Target, a DUF427 domain-containing protein from Rhodospirillaceae: MSLPNPAPGFLKHSDRSMNYSHSDKTIKVLFNEAILATTKGCIILIEENYSPVIYIPADDIRFEFMEKTQCSTYCPFKGTASYWNIKSDQNFEENAAWSYLDPFDEALIIRGYLAFYPNKVSAINIY

Starting nanobody (VHH): QVQLQESGGGLVQPGGSLRLSCAASGFTFSIVYESWVRQAPGEGREWVSGILPSGGYTDYADSVKGRFTIARDNVKNTLYLLMDSLKSDDTAVYYCAKKLFRVTPYSVTITTSWGQGTQVTVSS

Computed backbone of the complex, before any changes:
């Protein structure tokens, strides 16, 4: 028996819509000379008035390039996000990826997946 | 598939009370957020009150706080809005709304179902 953990943001935002969908496209995330991730198991989030967000399974991320930080932010639709730095050789980007490790029920499909800021990586390639 | 039917509206004098009901049928789903939204003539829709699926957390628009109470009867699967100390500004069509999660192996989509509305008129 799981305890309900509903997102409070939906209480007041009757028109808010969100769509999380699995995609089998190949995603590669590049940071300078490093490949941070390669996956065919991403989830694409489409939210009203936002650019699509690509969520990558943790198992497909090379965490030797990632350093978890103390930064967190709150989303009333998803929960509290945790953040990671990217560090590779002489290159560093602060709080360049986020994840919802304990999301609200509505976002359980992305639990533990990471998303990268496009402007903090060299490329997010879709094949 | 959700069908919503509001009832309990009518004509009432200022200071009076009404209880709105919203009966729901035809659904099986994971998460339901329930709310009351009203629309006065010539105005946009205004959120009035909401209740989380557990029934443990409620919230109200400032304009109705202290006068209106949202409640849910889980046995009857019925949402209520108890309205006290009614004012002319409360005149509106009142709708119930439910947010539903549609879950497949490949996606999660959040949609909203609306009832037909019930008229509340506060006048002397």
């Amino acid at each position: 028996m799981s305890l309900p953990n509903p997102a409070p943001g939906f209480l007041k935002h009757s028109d808010r819509s969100m769509n999380y969908s699995h995609s089998d496209k190949t995603i590669k995330v590049l940071f300078n000379e490093a490949i941070l991730a390669t996956t065919k198991g991403c989830i694409i989030l489409i939210e009203e008035n936002y650019s699509p967000v690509i969520y990558i399974p943790a198992d497909d991320i090379r965490f030797e390039f990632m350093e978890k930080t103390q930064c967190s932010t709150y989303c009333p639709f998803k929960g509290t996000a945790s953040y990671w730095n990217i560090k590779s050789d002489q290159n560093f980007e602060e709080n360049a990826a986020w994840s919802y490790l304990d999301p609200f029920d509505e976002a359980l499909i992305i639990r533990g997946y990471l998303a990268f800021y496009p402007n903090k990586v060299s490329a997010i390639n879709i094949y | 598939q959700v069908q919503l039917q509001e009832s309990g509206g009518g004509l009432v004098q200022p200071g009076g009370s009404l209880r709105l009901s919203c009966a729901a049928s035809g659904f099986t789903f994971s998460i339901v957020y329930e709310s009351w939204v009203r629309q006065a003539p010539g105005e946009g829709r205004e959120w009035v009150s909401g209740i989380l699926p557990s029934g443990g957390y409620t919230d109200y628009a400032d304009s109705v706080k202290g006068r209106f109470t949202i409640a849910r009867d889980n046995v009857k699967n019925t949402l209520y809005l108890l309205m006290d100390s009614l004012k002319s500004d409360d005149t509106a069509v009142y709708y119930c709304a439910k947010k539903l999660f549609r879950v497949t192996p490949y996606s999660v989509t959040i949609t909203t179902s609306w009832g037909q509305g019930t008229q509340v008129t506060v006048s002397s």

The site comprised a loop near the target's N terminus (P4, P6, A7), a short helix carrying F10, L11 and K12, a loop around S14, the M18–H22 strand, and nearby E106 and I109. The nanobody's CDR3 paired with that strand backbone to backbone, while CDR1, CDR2 and framework W47 met the helix and the loop before it. Numbering is sequential along each chain and follows no antibody scheme. All structures and mutational effects were inferred from computational predictions, not measured. Each variant was built on and compared with the baseline, the best design so far.

The first variant, L52Y, enlarged a CDR2 leucine that rested on target P6. It was predicted to bind more weakly. No reliable pose emerged, so crowding by the ring was only a guess.

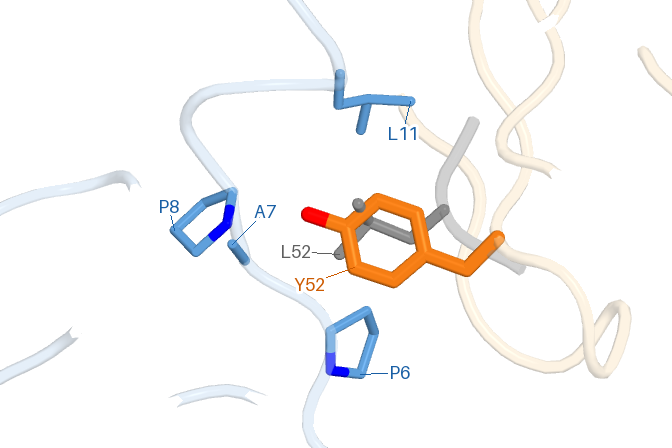
L52Y near target P6, A7, P8 and L11, with the old side chain gray, the new one orange and target residues blue. These views use one predicted model apiece and draw its polar contacts as dashes; some don't hold up in repeat predictions, and the text doesn't count them.

V108Y altered a CDR3 valine that paired with the backbone of target Y20 and leaned on target I109. Predicted binding was weaker, and the complex was too uncertain to interpret. A compact, β-branched residue may have fitted this strand position better.

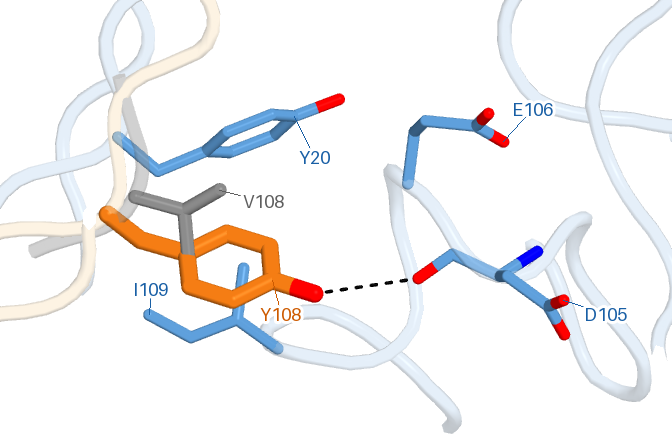
V108Y beside target Y20, D105, E106 and I109.

I31R put a charge on a CDR1 position that had no consistent target contact. This variant was also expected to bind more weakly. It could not be placed with confidence, so no contacts explained the loss.

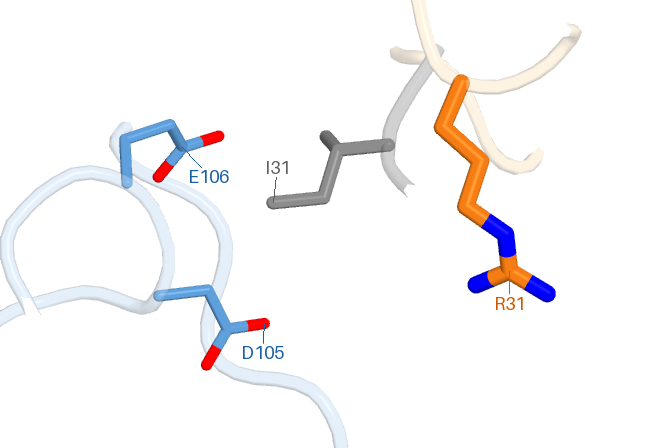
I31R with target D105 and E106.

K99I replaced a CDR3 lysine that lay against target F10 and S14 and hydrogen-bonded to the target backbone at H13, S14 and R16. The variant was predicted to bind far more tightly and became the baseline. I99 retained only the S14 contact, and binder Y33 stopped packing against target E106. Partly burying the lysine's charge may have cost more than its hydrogen bonds repaid.

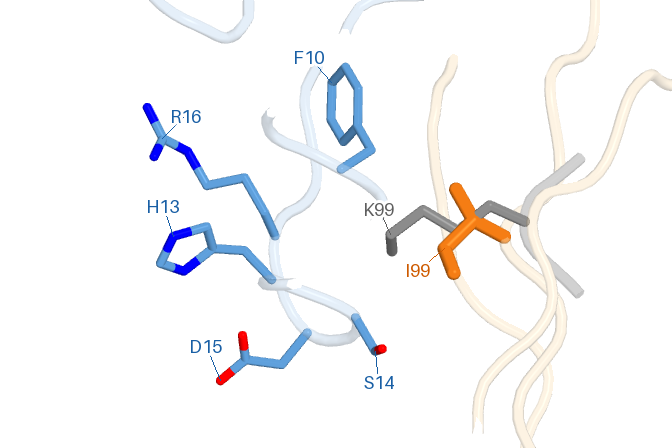
K99I among target F10, H13, S14, D15 and R16.

I31Q made a polar residue of the CDR1 isoleucine, which now grazed target M1. Much weaker binding was predicted, so I31 stayed. The glutamine found no lasting partner, and binder F101 lost contact with target L3. Since arginine had also fared poorly, the isoleucine may have supported the nanobody's own loops.

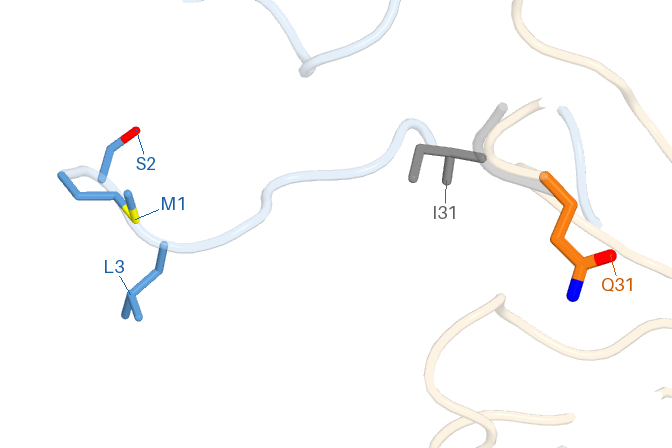
I31Q near target M1, S2 and L3.

G55I added a side chain at a CDR2 glycine that made no regular contact with the target. The result was computed to bind far more weakly and was set aside. I55 reached target P6, and binder I110 gained packing against target M18, so the contacts did not account for the drop.

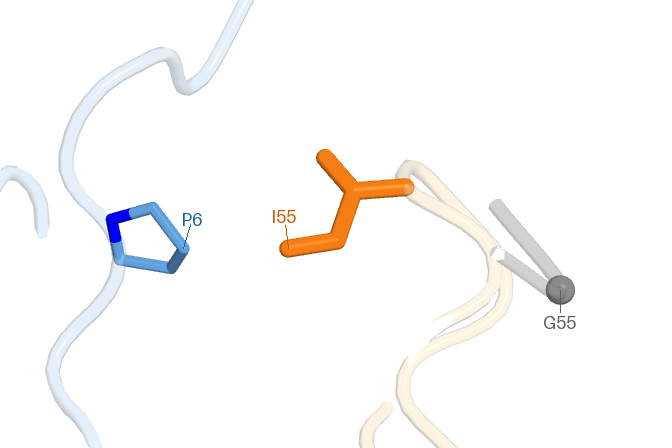
G55I by target P6, with the old binder laid onto the new pose.

The next variant combined G55I with F101K, at a CDR3 phenylalanine that touched target L3 and E106. It was predicted to bind more tightly, and both mutations were carried forward. I55 covered target P4 and P6, while K101 lay against target E106. Binder V32 and L52 picked up target F10 and L11, respectively. Binder Y33 moved its hydrogen bond from the target's A7 backbone to that of K12, and binder W47 and T112 lost theirs to target L11 and S14. F101K evidently helped when I55 was present, perhaps because lysine suited the acidic E106, although no salt bridge appeared. It was never tried alone.

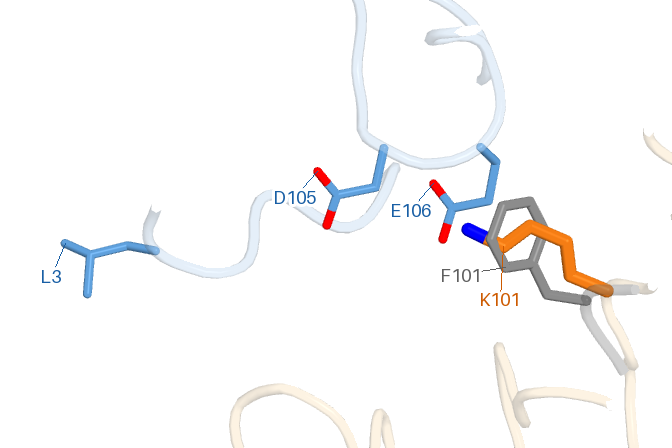
F101K with target L3, D105 and E106.

L52H and I55T made two CDR2 residues more polar: the leucine on target L11 and the isoleucine on target P4 and P6. Predicted binding became far weaker, and the baseline held. H52 touched target P6 and L11, but T55 reached only P6. Binder W47 and T112 regained their hydrogen bonds, and that of Y33 shifted from target K12 to L11. This nonpolar patch probably preferred hydrocarbon side chains, though neither mutation could be blamed separately.

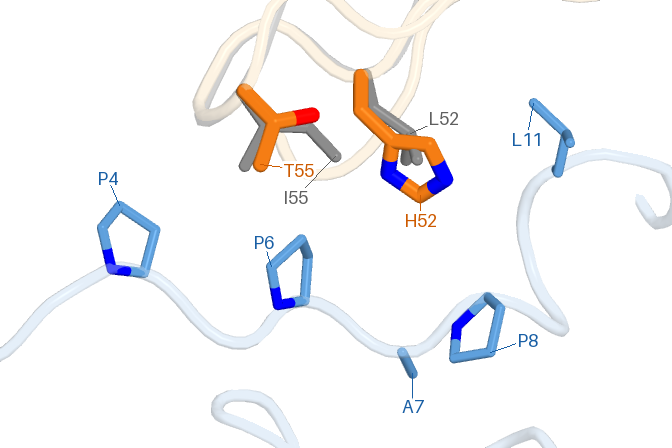
L52H and I55T against target P4, P6, A7, P8 and L11.

Y106R and I110V changed both ends of the CDR3 strand. Y106 paired with the backbone of target H22, while I110 paired with target M18 and packed against target F10, M18 and E106. Together they were predicted to weaken binding, and neither was kept. Backbone pairing survived, and R106 added packing and a hydrogen bond to target H22, plus a salt bridge to target D24. V110, however, packed only against F10. The lost packing may have outweighed the polar gains, but the mutations were not tested apart.

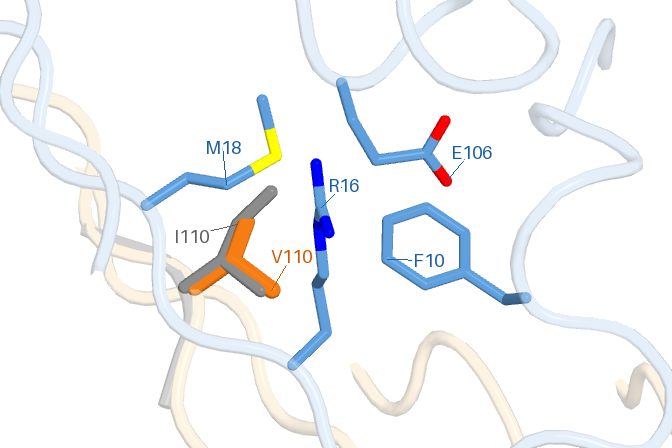
I110V among target F10, R16, M18 and E106.

Y33A trimmed a CDR1 tyrosine that contacted target F10 and L11 and hydrogen-bonded to the target's K12 backbone. With tighter binding predicted, this became the baseline. A33 still touched F10, binder W47 recovered its hydrogen bond to target L11, and binder T112 left target D15 and R16 to pack and hydrogen-bond at S14. The salt bridge from binder D59 to target K12 disappeared. Removing the ring plausibly let the helix settle more comfortably against the nanobody.

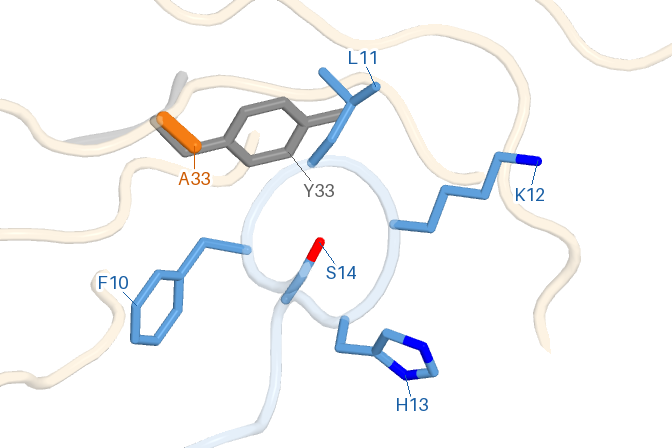
Y33A facing target F10, L11, K12, H13 and S14.

L52I and T109Q changed the leucine on target P6 and L11 and a CDR3 threonine hydrogen-bonded to target N19. Predicted affinity hardly moved, and the baseline stayed. I52 kept both contacts, whereas Q109 only brushed target M18 and N19. The D59 salt bridge returned, while binder S54, S107 and I110 lost packing against target P4, S21 and M18, respectively. Either these changes were minor or they cancelled out.

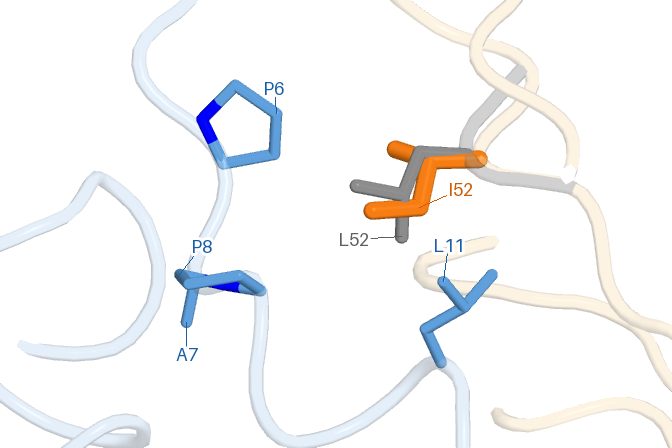
L52I beside target P6, A7, P8 and L11.

Y106F removed the hydroxyl from the tyrosine paired with target H22. The variant was expected to bind about as tightly and was not adopted. The backbone hydrogen bond persisted, suggesting that the hydroxyl contributed little.

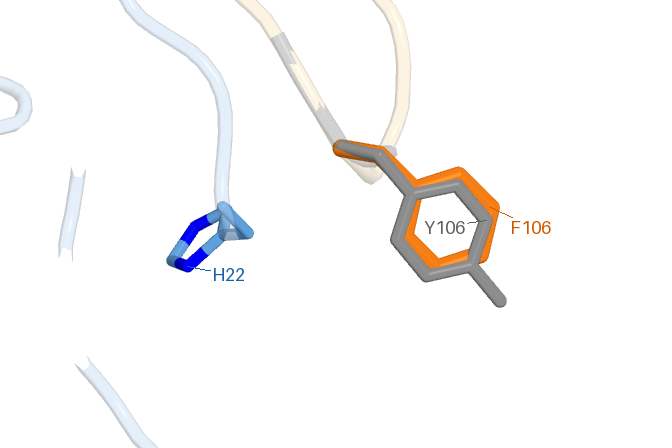
Y106F next to target H22.

P105T replaced a CDR3 proline that just skimmed target H22. Computed binding was essentially unchanged, so the proline remained. Threonine made the same marginal contact, as might be expected at the rim of an interface.

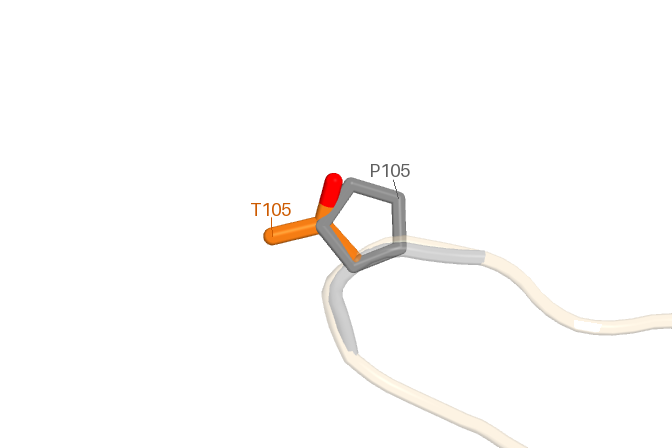
P105T, with no target residue close enough to be drawn.

A33V and Y57F changed the alanine on target F10 and a CDR2 tyrosine on target L11. The pair made no appreciable difference to predicted binding and was not retained. V33 touched both F10 and L11, and F57 stayed on L11. There seemed to be room for a modest side chain at 33, and little need for the hydroxyl at 57.

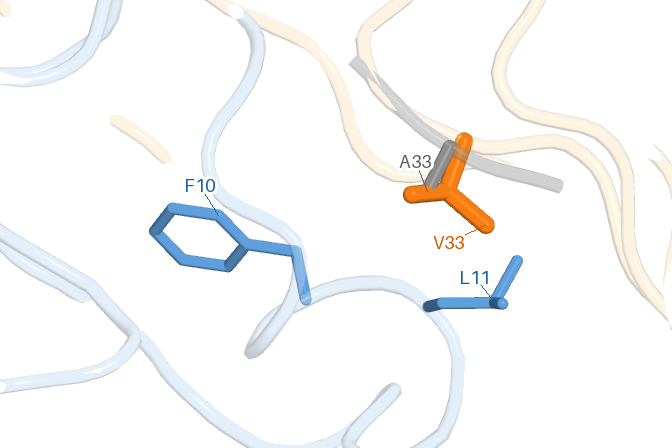
A33V against target F10 and L11.

Y57W put a larger ring in place of the same tyrosine on target L11. It was predicted to bind much like the baseline, which stood. W57 only grazed target P8 and L11, while binder D59 packed against L11 and regained its salt bridge to target K12, perhaps compensating.

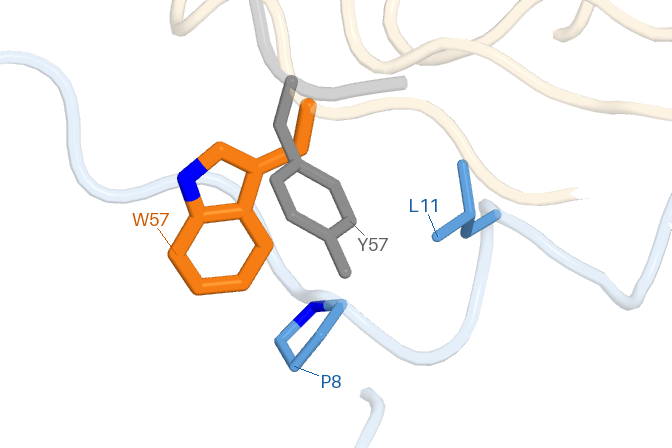
Y57W near target P8 and L11.

The best design overall carried Y33A, G55I, K99I and F101K, and was predicted to bind far more tightly than the start, with a confidently modelled interface: QVQLQESGGGLVQPGGSLRLSCAASGFTFSIVAESWVRQAPGEGREWVSGILPSIGYTDYADSVKGRFTIARDNVKNTLYLLMDSLKSDDTAVYYCAKILKRVTPYSVTITTSWGQGTQVTVSS

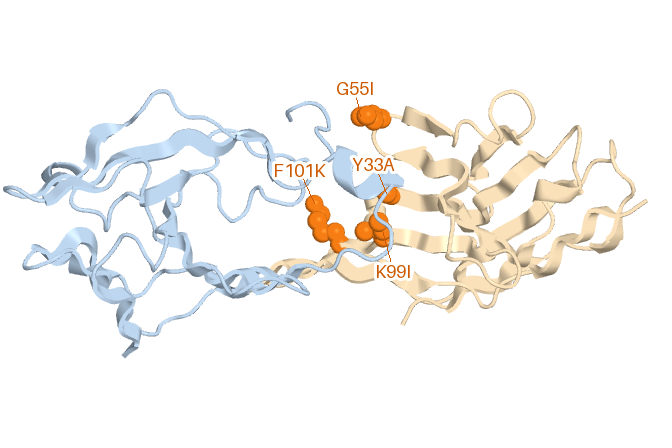
The whole final complex, with the target pale blue, the binder pale orange and the side chains that differ from the start as orange spheres.

For this target, the predictions favored a CDR3 strand paired through binder positions 106, 108 and 110 with target H22, Y20 and M18, keeping valine at 108 and probably isoleucine at 110. Around target F10 and S14, they favored nonpolar side chains, small at binder position 33 and isoleucine over lysine at 99, flanked by framework W47 and W114. Target P4, P6 and L11 were best covered by aliphatic residues at binder positions 52 and 55, beside an aromatic at 57, but I55 was favored only together with K101, which faced target E106. The predictions argued against tyrosine at 52 or 108, polar replacements for I31, and making 52 and 55 polar together. Extra hydrogen bonds and salt bridges were by themselves a poor guide to tighter predicted binding.